# Tuning a nanobody against a streptococcal beta-galactosidase subunit

A glutamine on a helix of the target, beta-galactosidase subunit beta from Streptococcus, offers hydrogen bonds beside a stretch of leucine-rich surface. Our binder, a 123-residue nanobody, is modelled against this site. All structures and outcomes here come from computational predictions, not measurements.

Target sequence: MIYDQLSELSNYQGLHPNLDLALEKLQEIDLTSLDLGRQDLDEDRVYLIVQENRLDKEIGPDFEVHRDYLDLHLLLEGKEIAKYGFGDREVTKIYTSETDFGLEKCERELDVVIDAEHFVIYFPGEAHRPNVHAGDGDTVKKCIVKVLVD

Starting nanobody: QVQLVESGGGLVQPGGSLRLSCAASGRFFVLQAMNWVRQPPGKGLEWVSGINGFGTKTVYADSVEGRFTIIRDNDKKMVYLQMTSLKTEDTAVYYCAKDKKNKVSGSLDFDSEGQGTQVTVSS

Predicted structure:
Amino acid sequence: MIYDQLSELSNYQGLHPNLDLALEKLQEIDLTSLDLGRQDLDEDRVYLIVQENRLDKEIGPDFEVHRDYLDLHLLLEGKEIAKYGFGDREVTKIYTSETDFGLEKCERELDVVIDAEHFVIYFPGEAHRPNVHAGDGDTVKKCIVKVLVD
Amino acid sequence: QVQLVESGGGLVQPGGSLRLSCAASGRFFVLQAMNWVRQPPGKGLEWVSGINGFGTKTVYADSVEGRFTIIRDNDKKMVYLQMTSLKTEDTAVYYCAKDKKNKVSGSLDFDSEGQGTQVTVSS
């Protein structure tokens, strides 16, 4: 997991060619004017999803896991708590390649606050739970950049 | 809308140097291409220079290439124009601007621009 100030985003060039492509494409668009839904930046290799989500005050035990894509989370409006899961892990929903998605319980967790001044990257295999209520505002608007790690 | 405030203009002799500053406000500054444009006395806007969000790509108008340097500081949300070897033809009001299409290349189609800072190159 990477959690850092948005102003430091350029320091994460050079980690993967498809992440470099995503970071280049993000400099060519206006994030504040994007419509809801999916927009391809380079076909299925790099795309983004703009979402409006209600934040969870009562949180289930499960963490999301991806295997093919990393997630770059950018907050367009509001703030949320995002949880990083680690330690011993237990599958609660079997991973399916069609959706690049599974669910797990995690023994341990770390909370980070994501707002307009911060970003987070979750790599394939990392357990995470976004959209947790941060005690201020009930909704967020966010951009999730999906980057294929091949 | 991003607010932009230019400063650092003044009177300078030909061959002199001057550094312009642009203080930006707003989210996602690190991803936004920034430009300098100028308006000479009695003339329209002309594009001077552009820089991409990460500062890895810079572009200059032919008339200023080799003399001017565009620089950004994403932590401080600042853009600078370092001007050297100034000529009387560089006399203009200089504006910092954000392109509507987030481009660094020669466009005069801007979402926002500041109030400008006057540069006068005279003996």

Numbering runs sequentially along each chain and follows no antibody scheme. The glutamine is target Gln27, which meets the nanobody's second and third binding loops, CDR2 and CDR3. The first loop, CDR1, lies against target Leu6, Leu26, Leu31 and Leu76. Each mutant is made from, and compared with, the best design so far, called the baseline.

## K101H

Is binding to the target preserved in the K101H mutant?

Result: Yes, predicted binding is essentially preserved. Lys101 in CDR3 only grazes target Glu28, and histidine does the same, so the lysine's positive charge probably contributes little. The baseline stays.

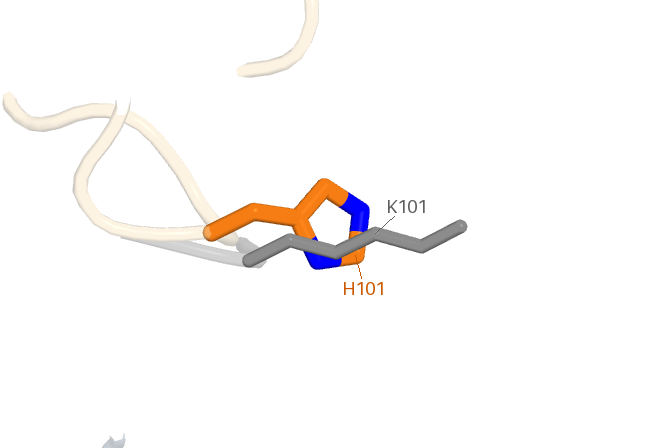
K101H, with the old side chain gray and the new one orange; target residues, blue in other close-ups, are too distant to be drawn. Throughout, dashed lines are the polar contacts of just the one model drawn; only those that persist from model to model count as bonds in the text.

## F54K

Does F54K compromise binding relative to the baseline?

Result: Yes, it is predicted to compromise it severely. Phe54 in CDR2 rests against target Leu9, Ser10, Gln13, Leu23 and Gln27, and its backbone hydrogen-bonds to Gln27. With lysine, the nanobody cannot be placed reliably. A flexible, charged side chain is probably a poor substitute for a ring that covers leucines. Phe54 stays.

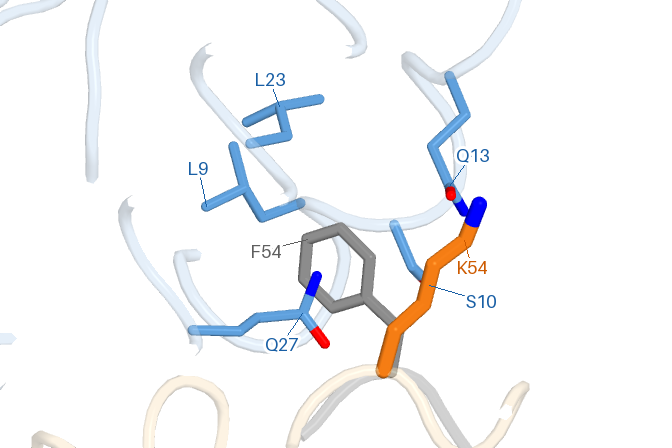
F54K laid onto the baseline's pose, with target Leu9, Ser10, Gln13, Leu23 and Gln27.

## Q32L

Is the nanobody a worse binder after Q32L?

Result: No, it is predicted to bind about the same. Neither glutamine nor leucine at this CDR1 position keeps a consistent contact with the target, so the added hydrophobic surface seems to find no partner. The replacement is not kept.

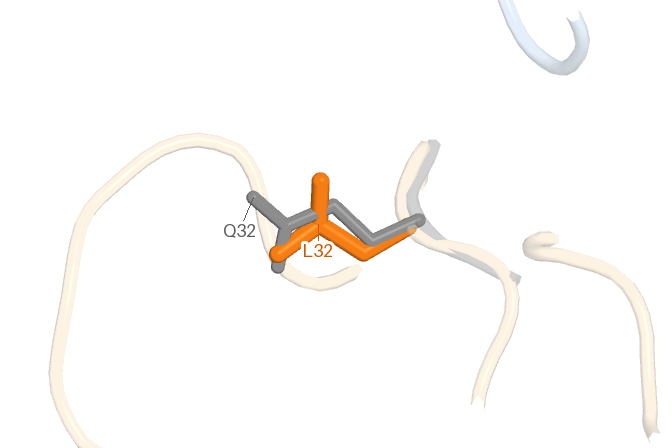
Q32L, with no target residue near enough to be drawn.

## R27H, G53L, F54L and D111R

Is the combination of R27H, G53L, F54L and D111R deleterious to binding?

Result: Yes, it is predicted to be highly deleterious. In the baseline, binder Arg27 hydrogen-bonds to the backbone of target Leu76, the backbones of Gly53 and Phe54 bond to target Gln27, and Asp111 sits near the like charge of target Asp30. The mutant has no dependable pose. Reversing that charge looks reasonable, but disturbing CDR2 may outweigh any benefit. No single replacement can be blamed, and all are dropped.

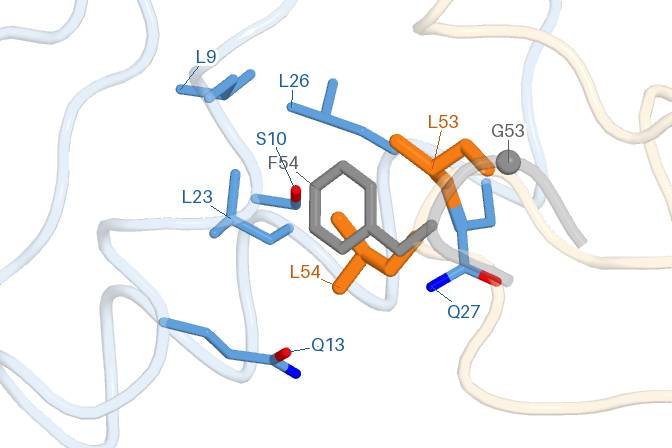
F54L and G53L, with target Leu9, Ser10, Gln13, Leu23, Leu26 and Gln27.

## R27N

Does R27N improve binding, or is it a liability?

Result: It improves predicted binding. Arg27 in CDR1 lies against target Leu76 and Ala116 and hydrogen-bonds to the Leu76 backbone. The shorter, neutral asparagine keeps only the Ala116 contact, so the contacts do not explain the gain. This mutant becomes the baseline.

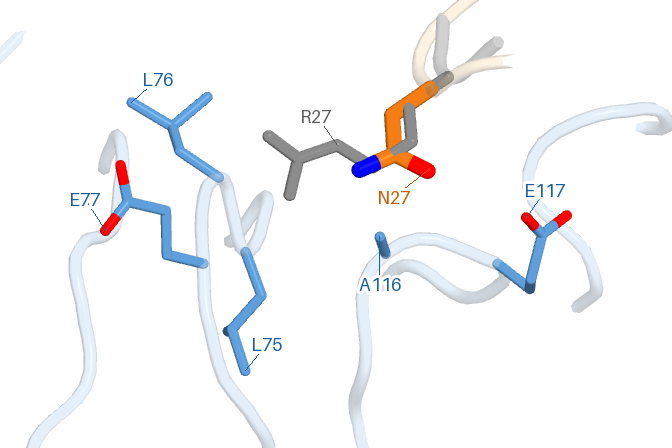
R27N, with target Leu75, Leu76, Glu77, Ala116 and Glu117.

## N27R, V30A, M34I and F110L

Would a mutant with N27R, V30A, M34I and F110L be a stronger or a weaker candidate?

Result: Stronger, the prediction suggests. Binder Arg27 regains its bond to the target Leu76 backbone. Ala30 still touches target Leu6 but gives up valine's contact with Ser7, while positions 34 and 110 have no consistent target contact before or after. The unchanged binder Phe28 gains contacts with target Thr32 and Ala116. A smaller residue 30 may let CDR1 settle better, though its effect is not isolated. All four replacements are carried forward.

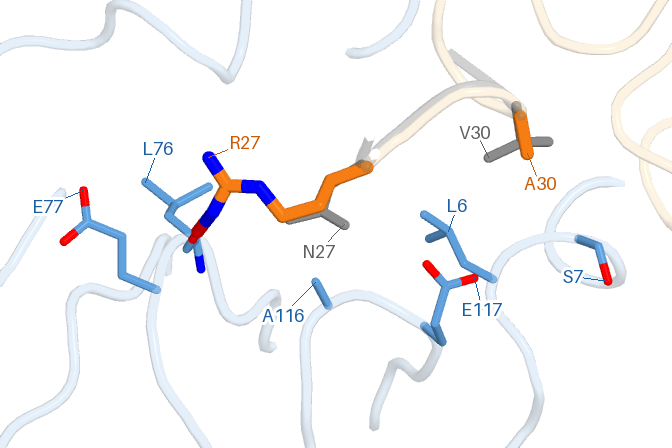
N27R and V30A, with target Leu6, Ser7, Leu76, Glu77, Ala116 and Glu117.

## R27Y, F28G, Q32Y and T56S

Is binding preserved with R27Y, F28G, Q32Y and T56S?

Result: No, predicted binding is greatly reduced, and no trustworthy pose emerges. Binder Phe28 covers target Leu6, Leu31, Thr32, Leu75, Leu76 and Ala116, and glycine has no side chain to fill that space. This is a likely cause, although Arg27 and its hydrogen bond also go. Binder Gln32 and Thr56 only skim the target to begin with. The baseline stands.

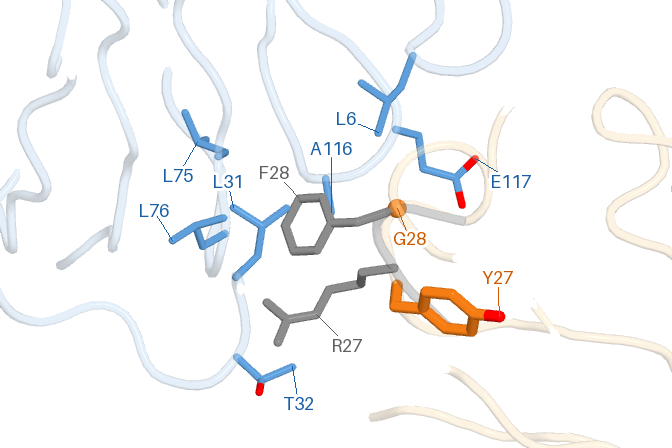
F28G and R27Y, with target residues including Leu6, Leu31, Leu75, Leu76 and Ala116.

## T56N

Does T56N compromise binding relative to the baseline?

Result: No, it is predicted to match it. Thr56 in CDR2 brushes target Gln13, and asparagine's amide turns this into a hydrogen bond. Meanwhile, binder Asn102 stops packing against target Ile29. The changes may cancel, or the new bond may be worth little more than the bonds to water it replaces. Thr56 stays.

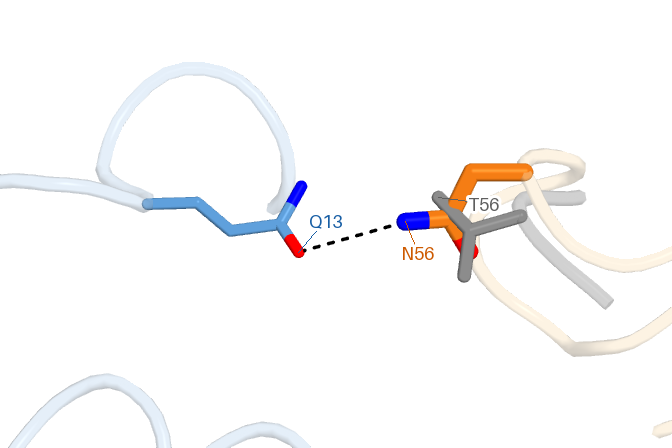
T56N, with target Gln13.

## A30F

Is the nanobody a worse binder after A30F?

Result: Yes, it is predicted to bind far worse. Ala30 sets its methyl group against target Leu6, whereas the phenylalanine mutant cannot be docked with confidence. There is probably too little room for a ring, however well it suits leucine chemically. Ala30 stays.

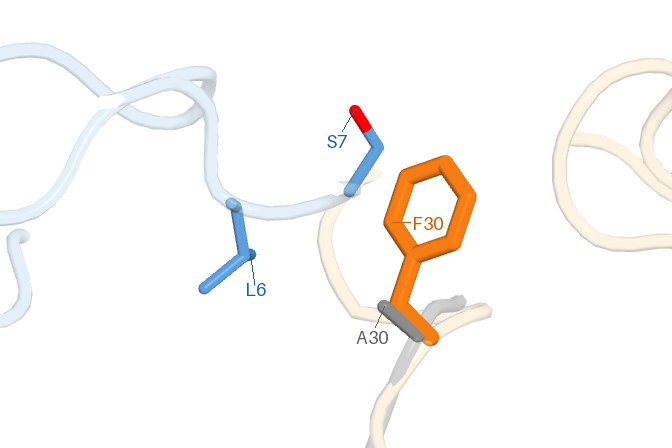
A30F, with target Leu6 and Ser7.

## F28H

Is F28H deleterious to binding of the target?

Result: No; it is predicted to be advantageous. Histidine keeps phenylalanine's contacts with target Leu6, Leu31, Leu76 and Ala116. It gives up packing against Thr32 and Leu75 but hydrogen-bonds to the Leu75 backbone. Nearby, binder Leu31 loses touch with target Leu31. A flat ring that can also satisfy a polar backbone group seems worth these losses. This mutant becomes the baseline.

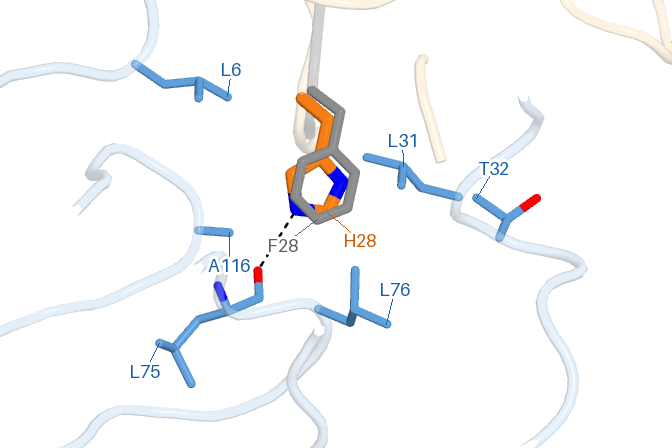
F28H, with target Leu6, Leu31, Thr32, Leu75, Leu76 and Ala116.

## H28F, A30V, I34M and V104P

Do H28F, A30V, I34M and V104P together improve binding, or are they a liability?

Result: They are a large predicted liability. Binder Phe28 lacks histidine's bond to target Leu75 and its contact with Ala116. Val30 reaches target Ser7 again, while binder Asn74 loses its contact with that serine. Positions 34 and 104 still make no lasting contact, though proline could reshape CDR3. Undoing F28H probably explains part of the drop, but the shares are unknown. The baseline is retained.

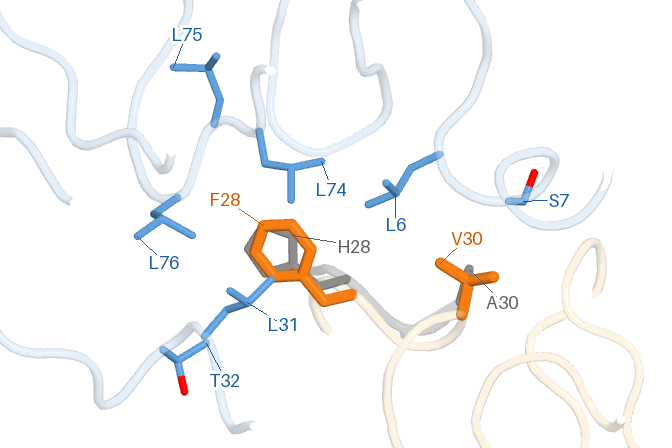
H28F and A30V, with target residues including Leu6, Ser7, Leu31, Leu75 and Leu76.

## N102Y

Would the N102Y mutant be a stronger or a weaker candidate?

Result: Weaker, going by the prediction. Asn102 in CDR3 hydrogen-bonds to the backbone of target Gln27 and Ile29. Tyrosine keeps the packing against Glu28 and Ile29 and both touches and hydrogen-bonds to Asp30, but the backbone bonds disappear. A compact amide appears to fit this helix end better than a long ring. Asn102 stays.

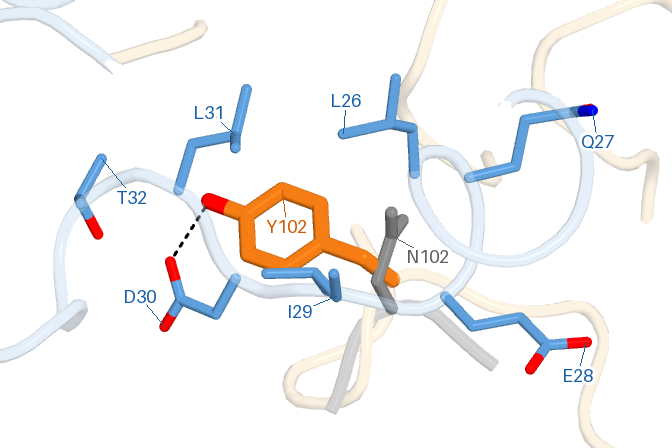
N102Y, with target residues Leu26 through Thr32.

## F54K on the His28 baseline

Is binding preserved when F54K is made in the present baseline?

Result: No, predicted binding is sharply reduced. Binder Phe54 still covers the patch around target Leu9, Leu23 and Gln27, and lysine again leaves the nanobody's placement uncertain. The gains made elsewhere apparently cannot make up for this ring, so Phe54 remains.

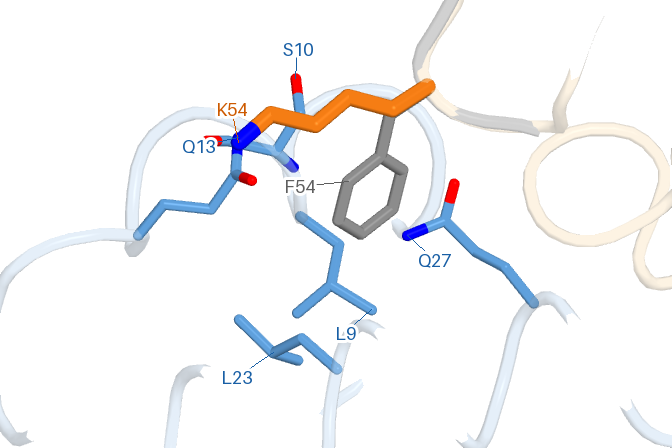
F54K laid onto the baseline's pose, beside target Leu9, Ser10, Gln13, Leu23 and Gln27.

## K103D

Does K103D compromise binding relative to the baseline?

Result: No, the two are predicted to be about equal. Lys103 in CDR3 has only a glancing contact with target Glu28, and aspartate has no regular contact at all. Even a charge reversal seems to matter little at the rim of this interface. It is not carried forward.

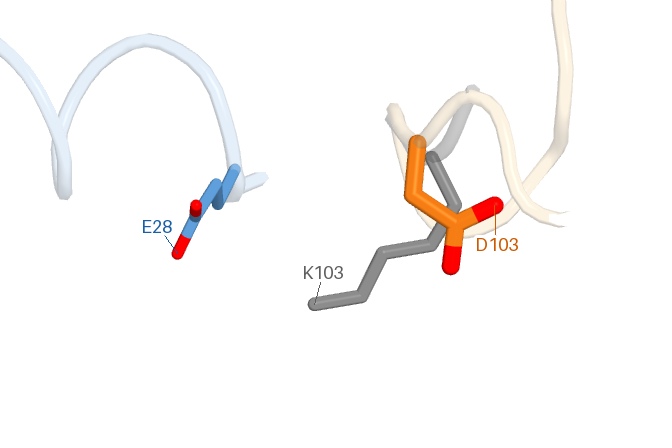
K103D, with target Glu28.

## F54W

Is the nanobody a worse binder after F54W?

Result: Yes, it is expected to bind far worse. Tryptophan is aromatic too, yet it yields no reliable pose where phenylalanine nestles against target Leu9, Leu23 and their neighbours. Taken with the lysine mutants, this suggests that the patch selects for size and shape as well as hydrophobicity. The baseline is unchanged.

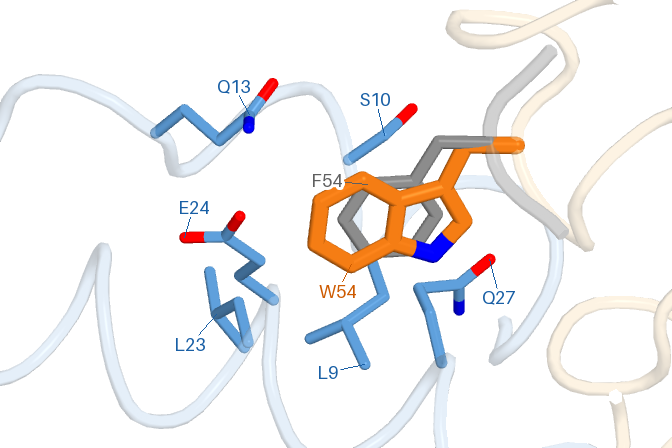
F54W, with target Leu9, Ser10, Gln13, Leu23, Glu24 and Gln27.

## H28F, A30V, L31F and N52S

Is the combination of H28F, A30V, L31F and N52S deleterious to binding?

Result: Yes, it is computed to be strongly deleterious. Binder Leu31 touches only target Leu26, whereas Phe31 also reaches target Leu6, Leu9, Gln27, Leu31 and Leu74. Val30, like alanine, meets Leu6. However, the binder loses hydrogen bonds from position 28 to the Leu75 backbone, from position 52 to Gln27, and from Asn102 to the Ile29 backbone. Broader packing apparently fails to repay these losses, though no one replacement can be singled out. None is kept.

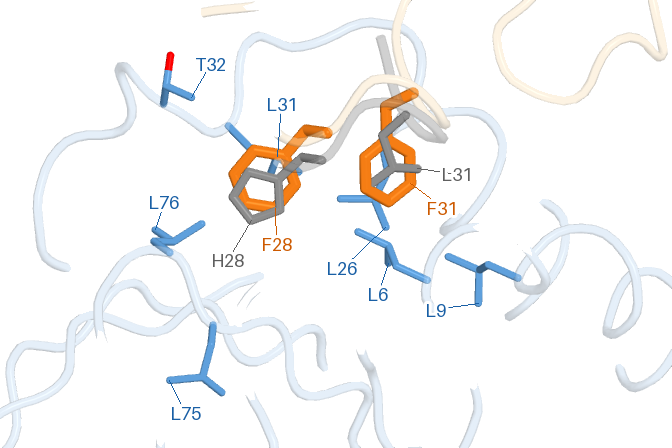
H28F and L31F, with target residues including Leu6, Leu9, Leu26, Leu31 and Leu75.

## L31A

Does L31A improve binding, or is it a liability?

Result: It is a major liability in the prediction. Binder Leu31 leans on target Leu26, and trimming it to alanine leaves no convincing pose. The shorter side chain probably opens a gap over hydrophobic surface, so a modest-looking contact may matter a great deal. The leucine stays.

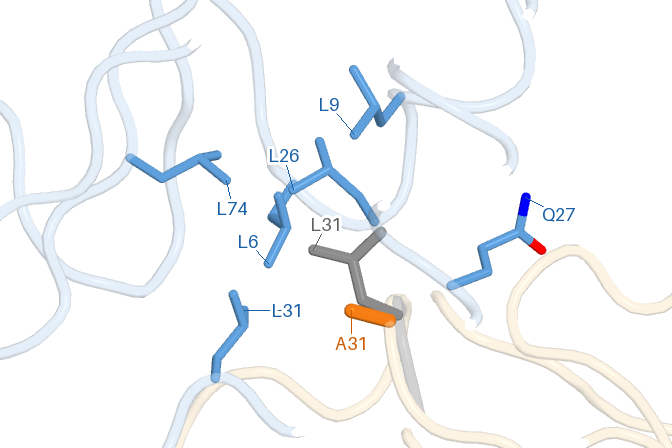
L31A laid onto the baseline's pose, with target Leu6, Leu9, Leu26, Gln27, Leu31 and Leu74.

## G26Y, A30L, L31H and K101N

Would a mutant with G26Y, A30L, L31H and K101N be a stronger or a weaker candidate?

Result: Far weaker, the prediction suggests, with no well-defined pose. In the baseline, binder Gly26 and Lys101 hardly reach the target, while Ala30 and Leu31 meet target Leu6 and Leu26 respectively. Crowding at position 30 and polarity at 31 are plausible causes, but neither is tested alone here. The baseline holds.

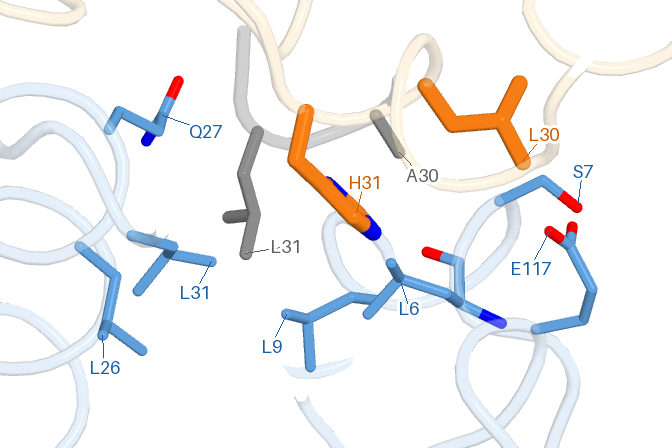
L31H and A30L laid onto the baseline's pose, with target residues including Leu6, Ser7, Leu9 and Leu26.

## What this target wants from a binder

The best design is the baseline established by F28H. It differs from the start by F28H, V30A, M34I and F110L and is predicted to bind far better, although confidence in its modelled interface is only moderate.

Final nanobody: QVQLVESGGGLVQPGGSLRLSCAASGRHFALQAINWVRQPPGKGLEWVSGINGFGTKTVYADSVEGRFTIIRDNDKKMVYLQMTSLKTEDTAVYYCAKDKKNKVSGSLDLDSEGQGTQVTVSS

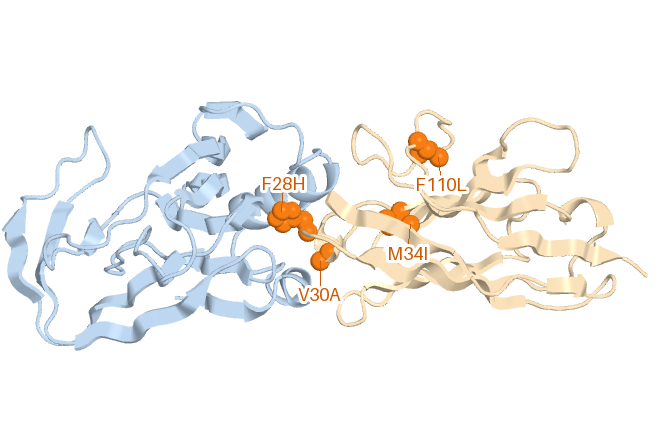
The whole final complex, with the target pale blue, the binder pale orange and side chains that differ from the start as orange spheres.

The predictions favor closely fitted side chains over the target's leucines. On the binder, that means phenylalanine at 54 against target Leu9 and Leu23, leucine at 31 against target Leu26, and a small residue such as alanine at 30 beside target Leu6. At 28 they favor histidine, whose ring both packs and hydrogen-bonds to the target Leu75 backbone.

Around this core, the favored design keeps Asn102 bonded to the backbone of target Gln27 and Ile29, and Asn52 bonded to Gln27. Binder position 27 accepts arginine or asparagine. Binder Asp75 bonds to target Ser7 and Lys77 forms a salt bridge with target Glu117, though neither is tested. The single replacements at binder positions 32, 56, 101 and 103 make little difference.

The predictions argue against lysine or tryptophan at 54, bulk at 30, alanine at 31 and tyrosine at 102, and more broadly against adding contact area at the cost of hydrogen bonds to the target's backbone.